# Side-chain swaps in a minibinder for purine nucleoside phosphoramidase

The target is purine nucleoside phosphoramidase from Escherichia coli.

Target sequence: MAEETIFSKIIRREIPSDIVYQDDLVTAFRDISPQAPTHILIIPNILIPTVNDVSAEHEQALGRMITVAAKIAEQEGIAEDGYRLIMNTNRHGGQEVYHIHMHLLGGRPLGPMLAHKGL

Starting binder: QLEADLTPEEWAARRRKGKRARKKAVKQVLKETGEDEDITDQDLLEIVWIVLIDVAKRYGKSAEDFNDMSEAEFAQEVRRHRAAERAAARQ

Predicted complex (target, then binder):
Amino acid sequence: MAEETIFSKIIRREIPSDIVYQDDLVTAFRDISPQAPTHILIIPNILIPTVNDVSAEHEQALGRMITVAAKIAEQEGIAEDGYRLIMNTNRHGGQEVYHIHMHLLGGRPLGPMLAHKGL
Amino acid sequence: QLEADLTPEEWAARRRKGKRARKKAVKQVLKETGEDEDITDQDLLEIVWIVLIDVAKRYGKSAEDFNDMSEAEFAQEVRRHRAAERAAARQ
């Protein structure tokens, strides 16, 4: 049974990526097809397929994702103007890789939280 | 347009168009070589990712430039990658 994703390979540095932060709990790397000047994916190193699969044991990693997001936002120069953090779950959320990840988006105005015409 | 001052809708449309083109290119190349059976969506995403990294290194392209690559341009890069992968497998 395959218990890994493309993000698992990025975490292990088995495929090239632009990793901007990594510690024992989380890894952050630039999205290869960004939606904003800053578009970074922040993920727990442990494979958790969806937000529905989290449990109390994951809380430290999940909390680290947020503190790392704040650190990266400062490094990217977007802390003052602002940014958006998004986690997508399953089909209606638009999740494509089943390894939970948080999008850090910034570097321009991001517009309404939801697109007007069901984008 | 380049990276500055795109509206959210323009960014999203550009990304969707590029993503569709790249996925179609991978599927086309795999079909040309008879490698398209049992390919999952995860397999397609992995091939796209690896090829995009190769493109960035080879041409010095930024991540934003990828969304402007045509399906045909990306397919050529997929063919290059797959040929290199086949050559390495003969070792």
């Amino acid at each position: 049974m395959a218990e890994e994703t493309i993000f698992s390979k990025i975490i292990r540095r088995e495929i090239p990526s632009d990793i901007v932060y990594q510690d024992d709990l989380v890894t952050a790397f630039r999205d290869i097809s960004p939606q904003a000047p800053t578009h970074i994916l922040i993920i727990p190193n442990i494979l958790i397929p969806t937000v529905n699969d989290v449990s109390a044991e994951h809380e430290q990693a999940l909390g680290r994702m947020i503190t790392v997001a704040a650190k990266i936002a400062e490094q990217e120069g977007i802390a003052e103007d602002g940014y958006r953090l998004i986690m997508n779950t399953n089909r209606h959320g638009g999740q494509e890789v089943y390894h939970i990840h948080m999008h850090l988006l910034g570097g321009r105005p991001l517009g309404p939280m939801l697109a007007h015409k069901g984008l | 347009q380049l990276e500055a001052d795109l509206t959210p809708e323009e960014w999203a449309a550009r990304r969707r168009k590029g993503k569709r083109a790249r996925k179609k290119a991978v599927k086309q190349v795999l079909k040309e070589t008879g490698e398209d059976e049992d390919i999952t969506d995860q397999d397609l995403l992995e091939i796209v990712w690896i090829v995009l990294i190769d493109v960035a290194k080879r041409y010095g392209k930024s991540a934003e430039d990828f969304n402007d690559m045509s399906e045909a341009e990306f397919a050529q890069e997929v063919r290059r990658h797959r040929a290199a992968e086949r050559a390495a497998a003969r070792q």

Every structure and binding outcome here is predicted from modeled complexes, not measured.

## Round 1: R15G and R16K

The predicted affinity of the R15G/R16K variant comes out about even with the reference, the best design so far, which remains the starting binder. Glycine gives up a salt bridge to target D31 and hydrogen bonds to target S33 and H39, while position 16 stays unengaged. New backbone hydrogen bonds to target R108 may compensate.

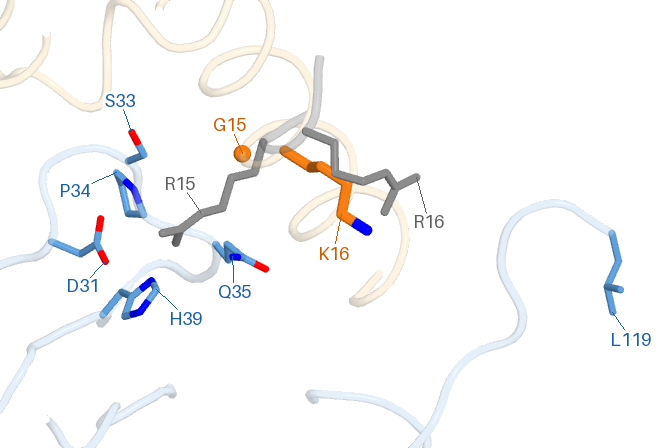
R15G and R16K, with old side chains gray, new ones orange, and target residues including D31, S33, Q35 and H39 blue. The close-ups each come from a single predicted structure, whose polar contacts are dashed; the text counts only contacts that most of the models share.

## Round 2: P8Y

The modeled complex suggests that P8Y hardly changes binding. Proline rests against target L110 and G111, whereas tyrosine meets target L105 and L110 and hydrogen-bonds to target Q35. The trade appears even, and P8 stays.

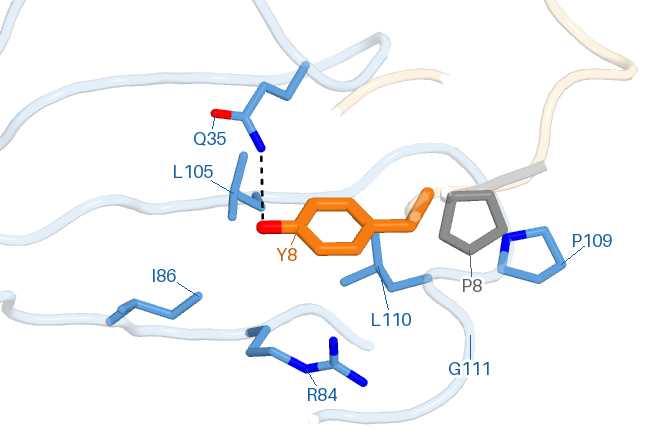
P8Y near target Q35, L105, L110 and G111.

## Round 3: I53T

With I53T, predicted binding improves. Isoleucine touches target P16 and I32; the smaller threonine keeps only the former, and binder W49 gains contact with target D31. Less bulk may let the helix settle more comfortably. This variant becomes the reference.

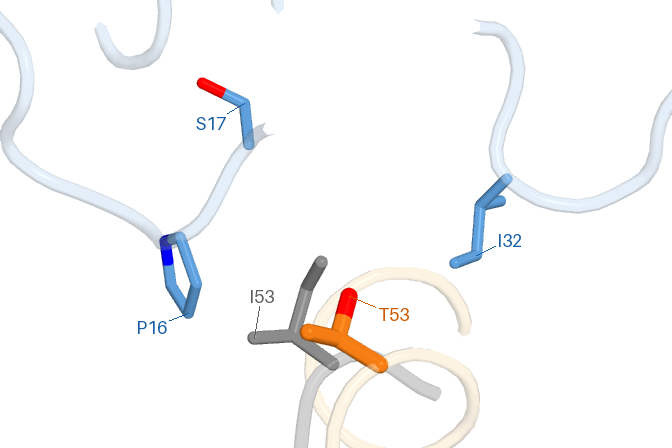
I53T near target P16, S17 and I32.

## Round 4: L2S, R15A, Q42Y and N67Q

Relative to the reference, L2S, R15A, Q42Y and N67Q make the predicted interaction stronger, and all are kept. Where Q42 only grazes the surface, tyrosine lies against target T5 and V97 and hydrogen-bonds to the backbone of target Y98. The longer Q67 reaches target P34 and the backbone of target I32. A15 still touches target Q35 but loses the hydrogen bond, and position 2 is unengaged. Y42 and Q67 are plausible contributors, though neither is tested alone.

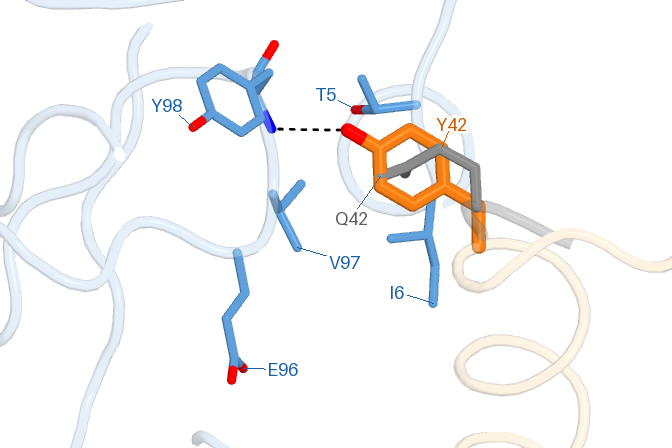
Q42Y near target T5, V97 and Y98.

## Round 5: E64A and F66L

The short prediction for E64A with F66L is likely better binding, so both carry forward. Alanine largely withdraws from target P34, which binder A63 and Q67 now engage. Neither residue at 66 has a steady target partner. The third helix may sit better, but the swaps' effects cannot be separated.

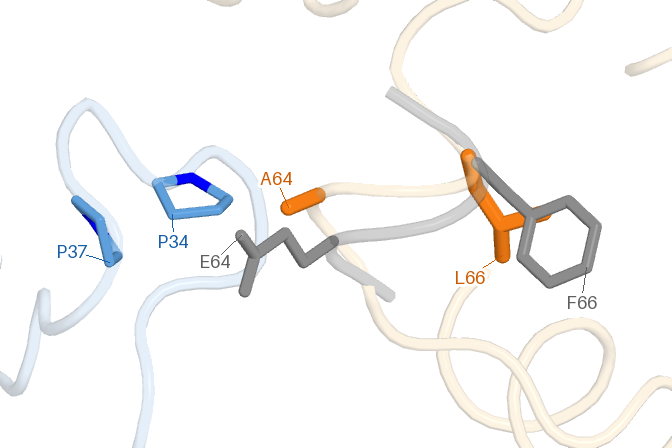
E64A and F66L with target P34 and P37.

## Round 6: L6D and W49L

Given L6D and W49L, predicted binding drops sharply, and the reference stands. Tryptophan spans a hydrophobic patch of target I6, F7, I10, F29 and I32 and hydrogen-bonds to the backbone of target P16. Leucine reaches only target I10, I15 and I32 and cannot form that bond. Binder Y42 also loses target V97 and Y98, and position 6 its faint touch on target R108, so several losses may contribute.

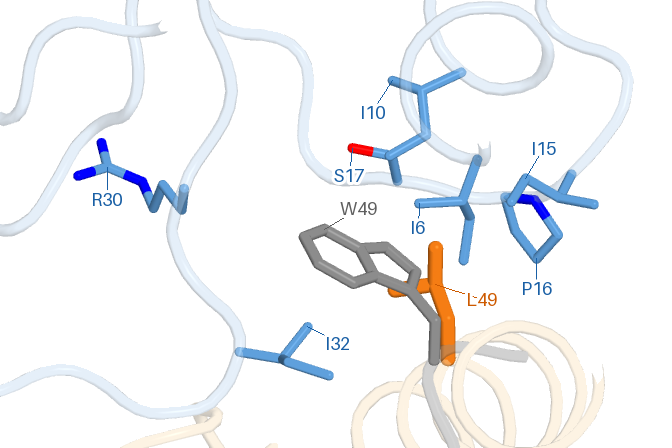
W49L near target I6, I10, I15, P16 and I32.

## Round 7: K19H, R22T and W49M

The computed affinity of the K19H/R22T/W49M variant comes out far behind, and it is discarded. The swaps replace the tryptophan along with residues that supply a salt bridge to target E96 (K19) and a hydrogen bond to target S33 (R22). The variant cannot be placed reliably on the target, so its contacts are unknown.

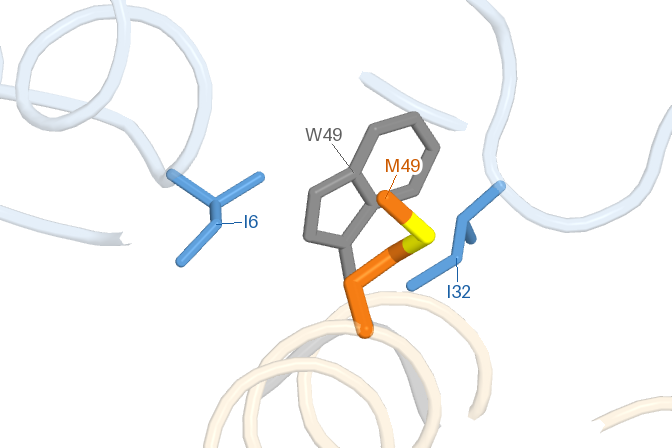
W49M near target I6 and I32, with the old binder laid onto the new pose.

## Round 8: W11L

Modeling suggests that W11L greatly loosens binding, so W11 stays. Its broad ring covers target P34, Q35, A36 and P37, whereas leucine touches only target R108. This lone swap shows that the position matters in the model, probably because a flat ring suits that proline-rich loop.

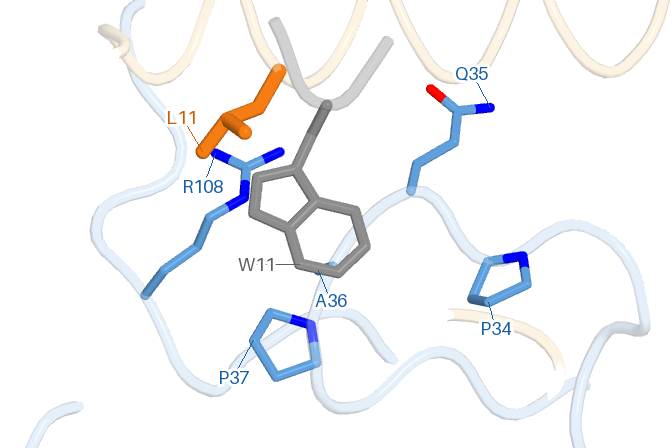
W11L near target P34 through P37 and R108.

## Round 9: L6M, R20K and W49R

With L6M, R20K and W49R, predicted binding holds, and the reference is unchanged. Arginine lies against target I10, I15 and I32, presumably through its aliphatic stem, but lacks the bond to target P16. M6 only brushes target R108, and position 20 is unengaged. The contacts do not explain why losing tryptophan is tolerated here.

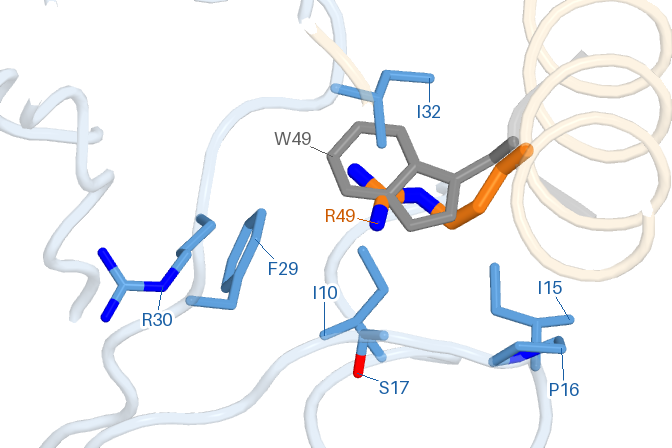
W49R near target I10, I15, P16 and I32.

## Round 10: T7S, E10Q and L52F

Together, T7S, E10Q and L52F make the modeled interaction stronger, giving a new reference. S7 gains a backbone hydrogen bond to target R108, and phenylalanine offers target I32 a larger hydrophobic face than leucine does. Position 10 has no lasting contact, while binder Q67 shifts from target P34 to I32. No single swap can take the credit.

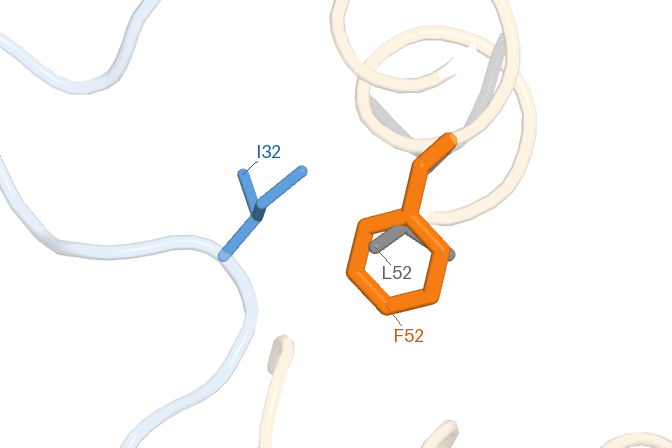
L52F beside target I32.

## Round 11: W11T

The prediction for W11T is likely worse binding, and the swap is dropped. Threonine touches target Q35 and hydrogen-bonds to target R108 but gives up target P34, A36 and P37. Binder Y42 also loses target V97 and Y98. Like leucine, threonine seems too small to cover the loop.

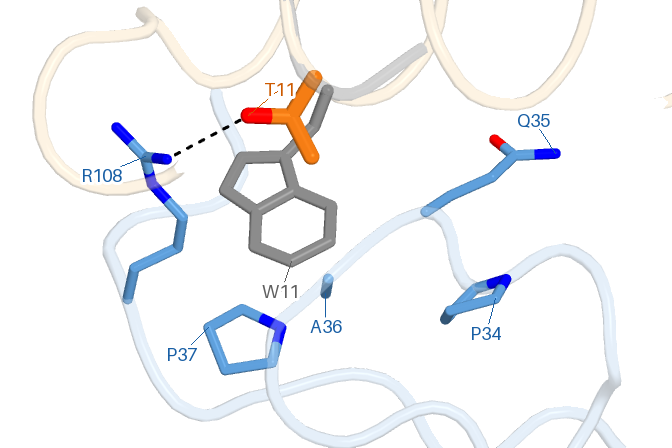
W11T near target P34 through P37 and R108.

## Round 12: T53A and Q67N

Given T53A and Q67N, computed binding stays about level, and neither is kept. Alanine still meets target P16, and asparagine bonds to the target backbone at P34 instead of I32. Each appears to do much the same job as its predecessor.

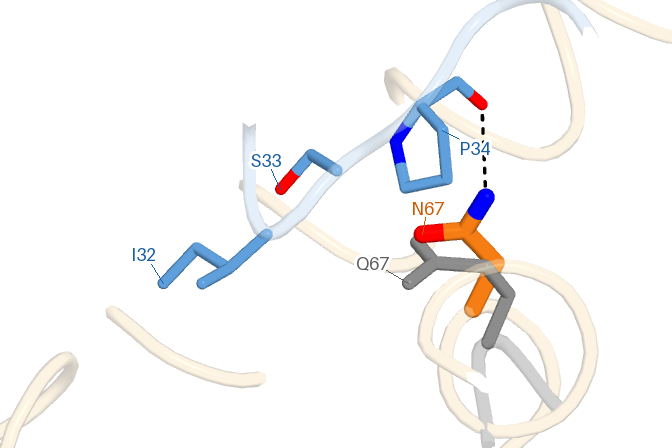
Q67N near target I32, S33 and P34.

## Round 13: D43E, W49R and Q67I

The predicted affinity of the D43E/W49R/Q67I variant falls far behind the reference, which stands. Arginine gains target I15 and a hydrogen bond to target S17 but loses target I6, F29 and P16. I67 forfeits the bond to target I32, and position 43 stays unengaged. Binder Y42 also loses target V97 and Y98. Since W49R is tolerated in round 9, the combined losses may be responsible.

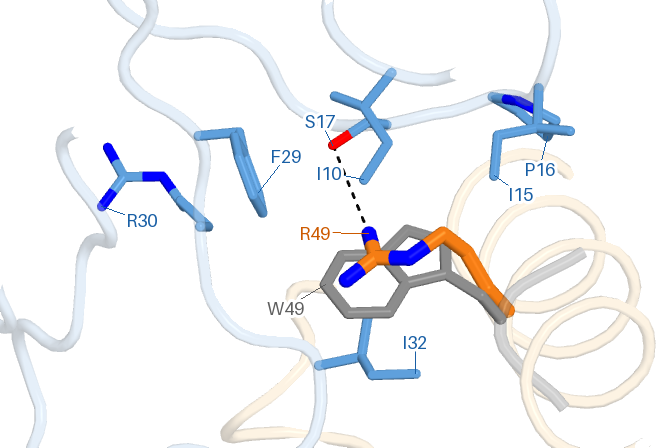
W49R near target I10, I15, S17 and I32.

## Round 14: S7F

The modeled complex suggests that S7F leaves binding about the same, so S7 remains. Phenylalanine finds no steady partner, and the backbone hydrogen bond to target R108 disappears, implying that this bond is dispensable.

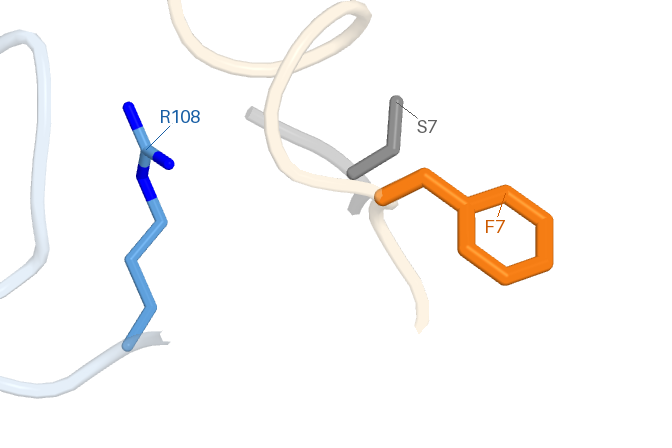
S7F near target R108.

## Round 15: D54E and Y59K

With D54E and Y59K, predicted binding improves slightly, and both enter the reference. Neither position steadily touches the target before or after. Binder P8 gains contact with target R108, but the contacts offer no direct explanation.

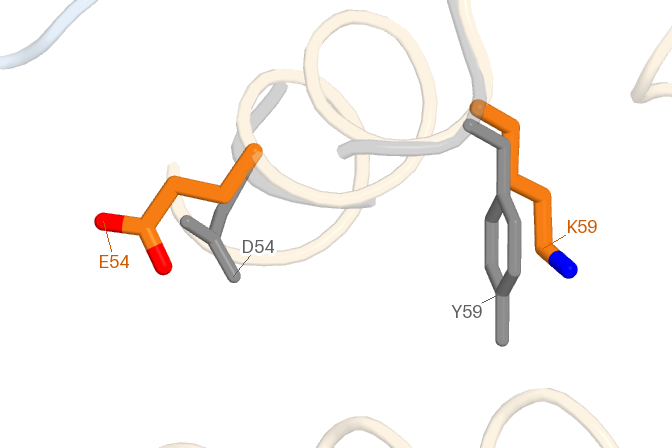
D54E and Y59K, with no target residue close enough to draw.

## Round 16: K59Y and Q67I

Relative to the reference, K59Y and Q67I make the predicted interaction weaker, and both are dropped. Glutamine hydrogen-bonds to the backbone of target I32 and rests on target P34; nonpolar isoleucine only meets target S33. Binder Y42 also loses target T5 and V97. The missing bond may matter, though the reversion at 59, outside the interface, could contribute.

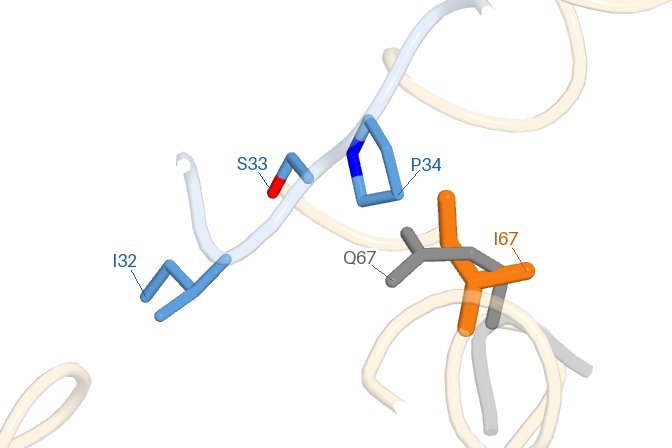
Q67I near target I32, S33 and P34.

## Round 17: V48L and I50L

The forecast for V48L with I50L is likely much worse binding, so the reference stands. Position 48 still only skims target I32, while L50 keeps target I15 but loses target P16. Binder Y42 again lets go of target V97 and Y98. Altered side-chain branching may shift the helix, since the local changes alone seem too small for such a drop.

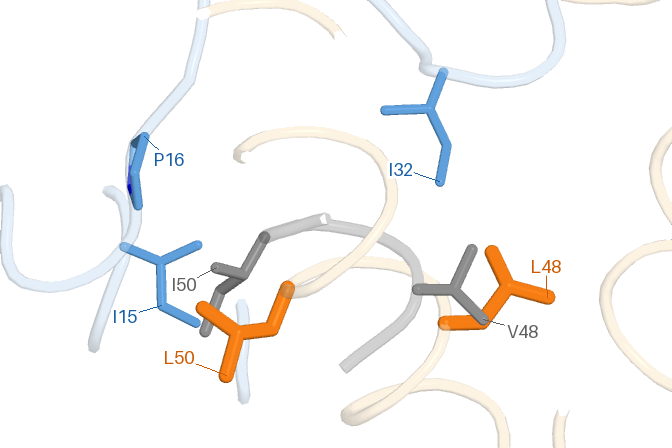
I50L and V48L near target I15, P16 and I32.

## Round 18: K57R

Given K57R, predicted binding stays roughly level, and K57 is retained. Lysine has no steady partner, whereas arginine hydrogen-bonds to the backbone of target S17. Such a bond may gain little over the bonds to water that it replaces.

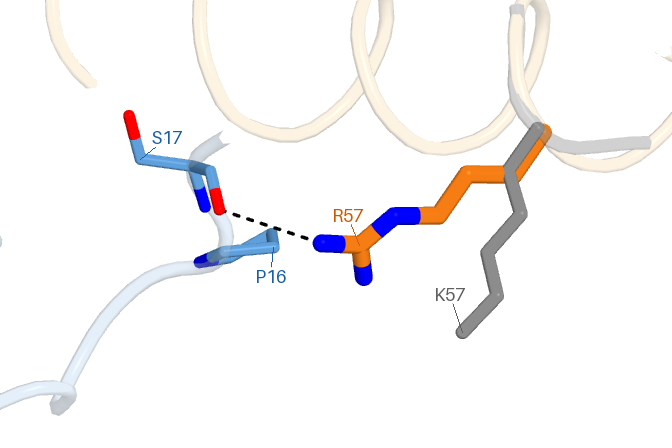
K57R near target P16 and S17.

## Round 19: L45I and W49R

The computed affinity of the L45I/W49R variant comes out far behind, and it is rejected. I45 nearly loses target I6. Arginine reaches target I6, I10, I15 and I32 but gives up target F7, F29 and the bond to P16. Binder Y42 loses target V97 and Y98, as in round 13, which may help distinguish both results from round 9.

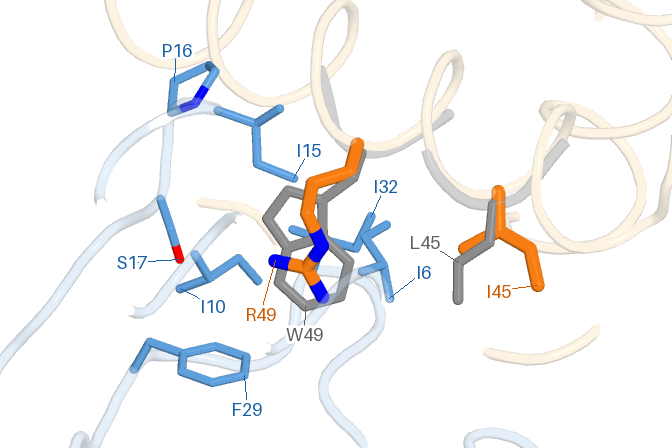
W49R and L45I near target I6, I10, I15, F29 and I32.

## The resulting design

The best design is the reference from round 15, predicted to bind far better than the start. It carries L2S, T7S, E10Q, R15A, Q42Y, L52F, I53T, D54E, Y59K, E64A, F66L and N67Q, and its interface is modeled with confidence.

Final binder: QSEADLSPEQWAARARKGKRARKKAVKQVLKETGEDEDITDYDLLEIVWIVFTEVAKRKGKSAADLQDMSEAEFAQEVRRHRAAERAAARQ

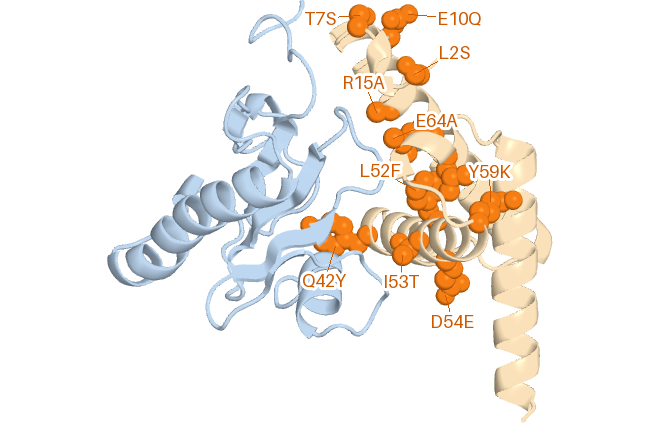
The final complex, with the target pale blue, the binder pale orange, and side chains that differ from the start as orange spheres.

## What this target wants from a binder

The predictions favor large aromatics at binder positions 11, 42 and 49. W11 covers the target loop from P34 to P37, and W49 spans the hydrophobic patch around target I6, I10, F29 and I32. Y42 meets target V97 and the backbone of Y98, contacts that many weaker variants lose.

Around these, the models favor hydrophobic L45, I50 and F52, a small residue at 53 against target P16, and an amide at 67 to bond with the target backbone. Binder K19 and E46 form salt bridges with target E96 and K9, respectively, though neither is tested alone.

The predictions argue against shrinking W11. Replacing W49, putting isoleucine at 67, and placing leucines at 48 and 50 also look risky, although these are tried only in combinations, and one W49R variant holds level. Extra hydrogen bonds from positions 8 and 57 bring no clear predicted gain.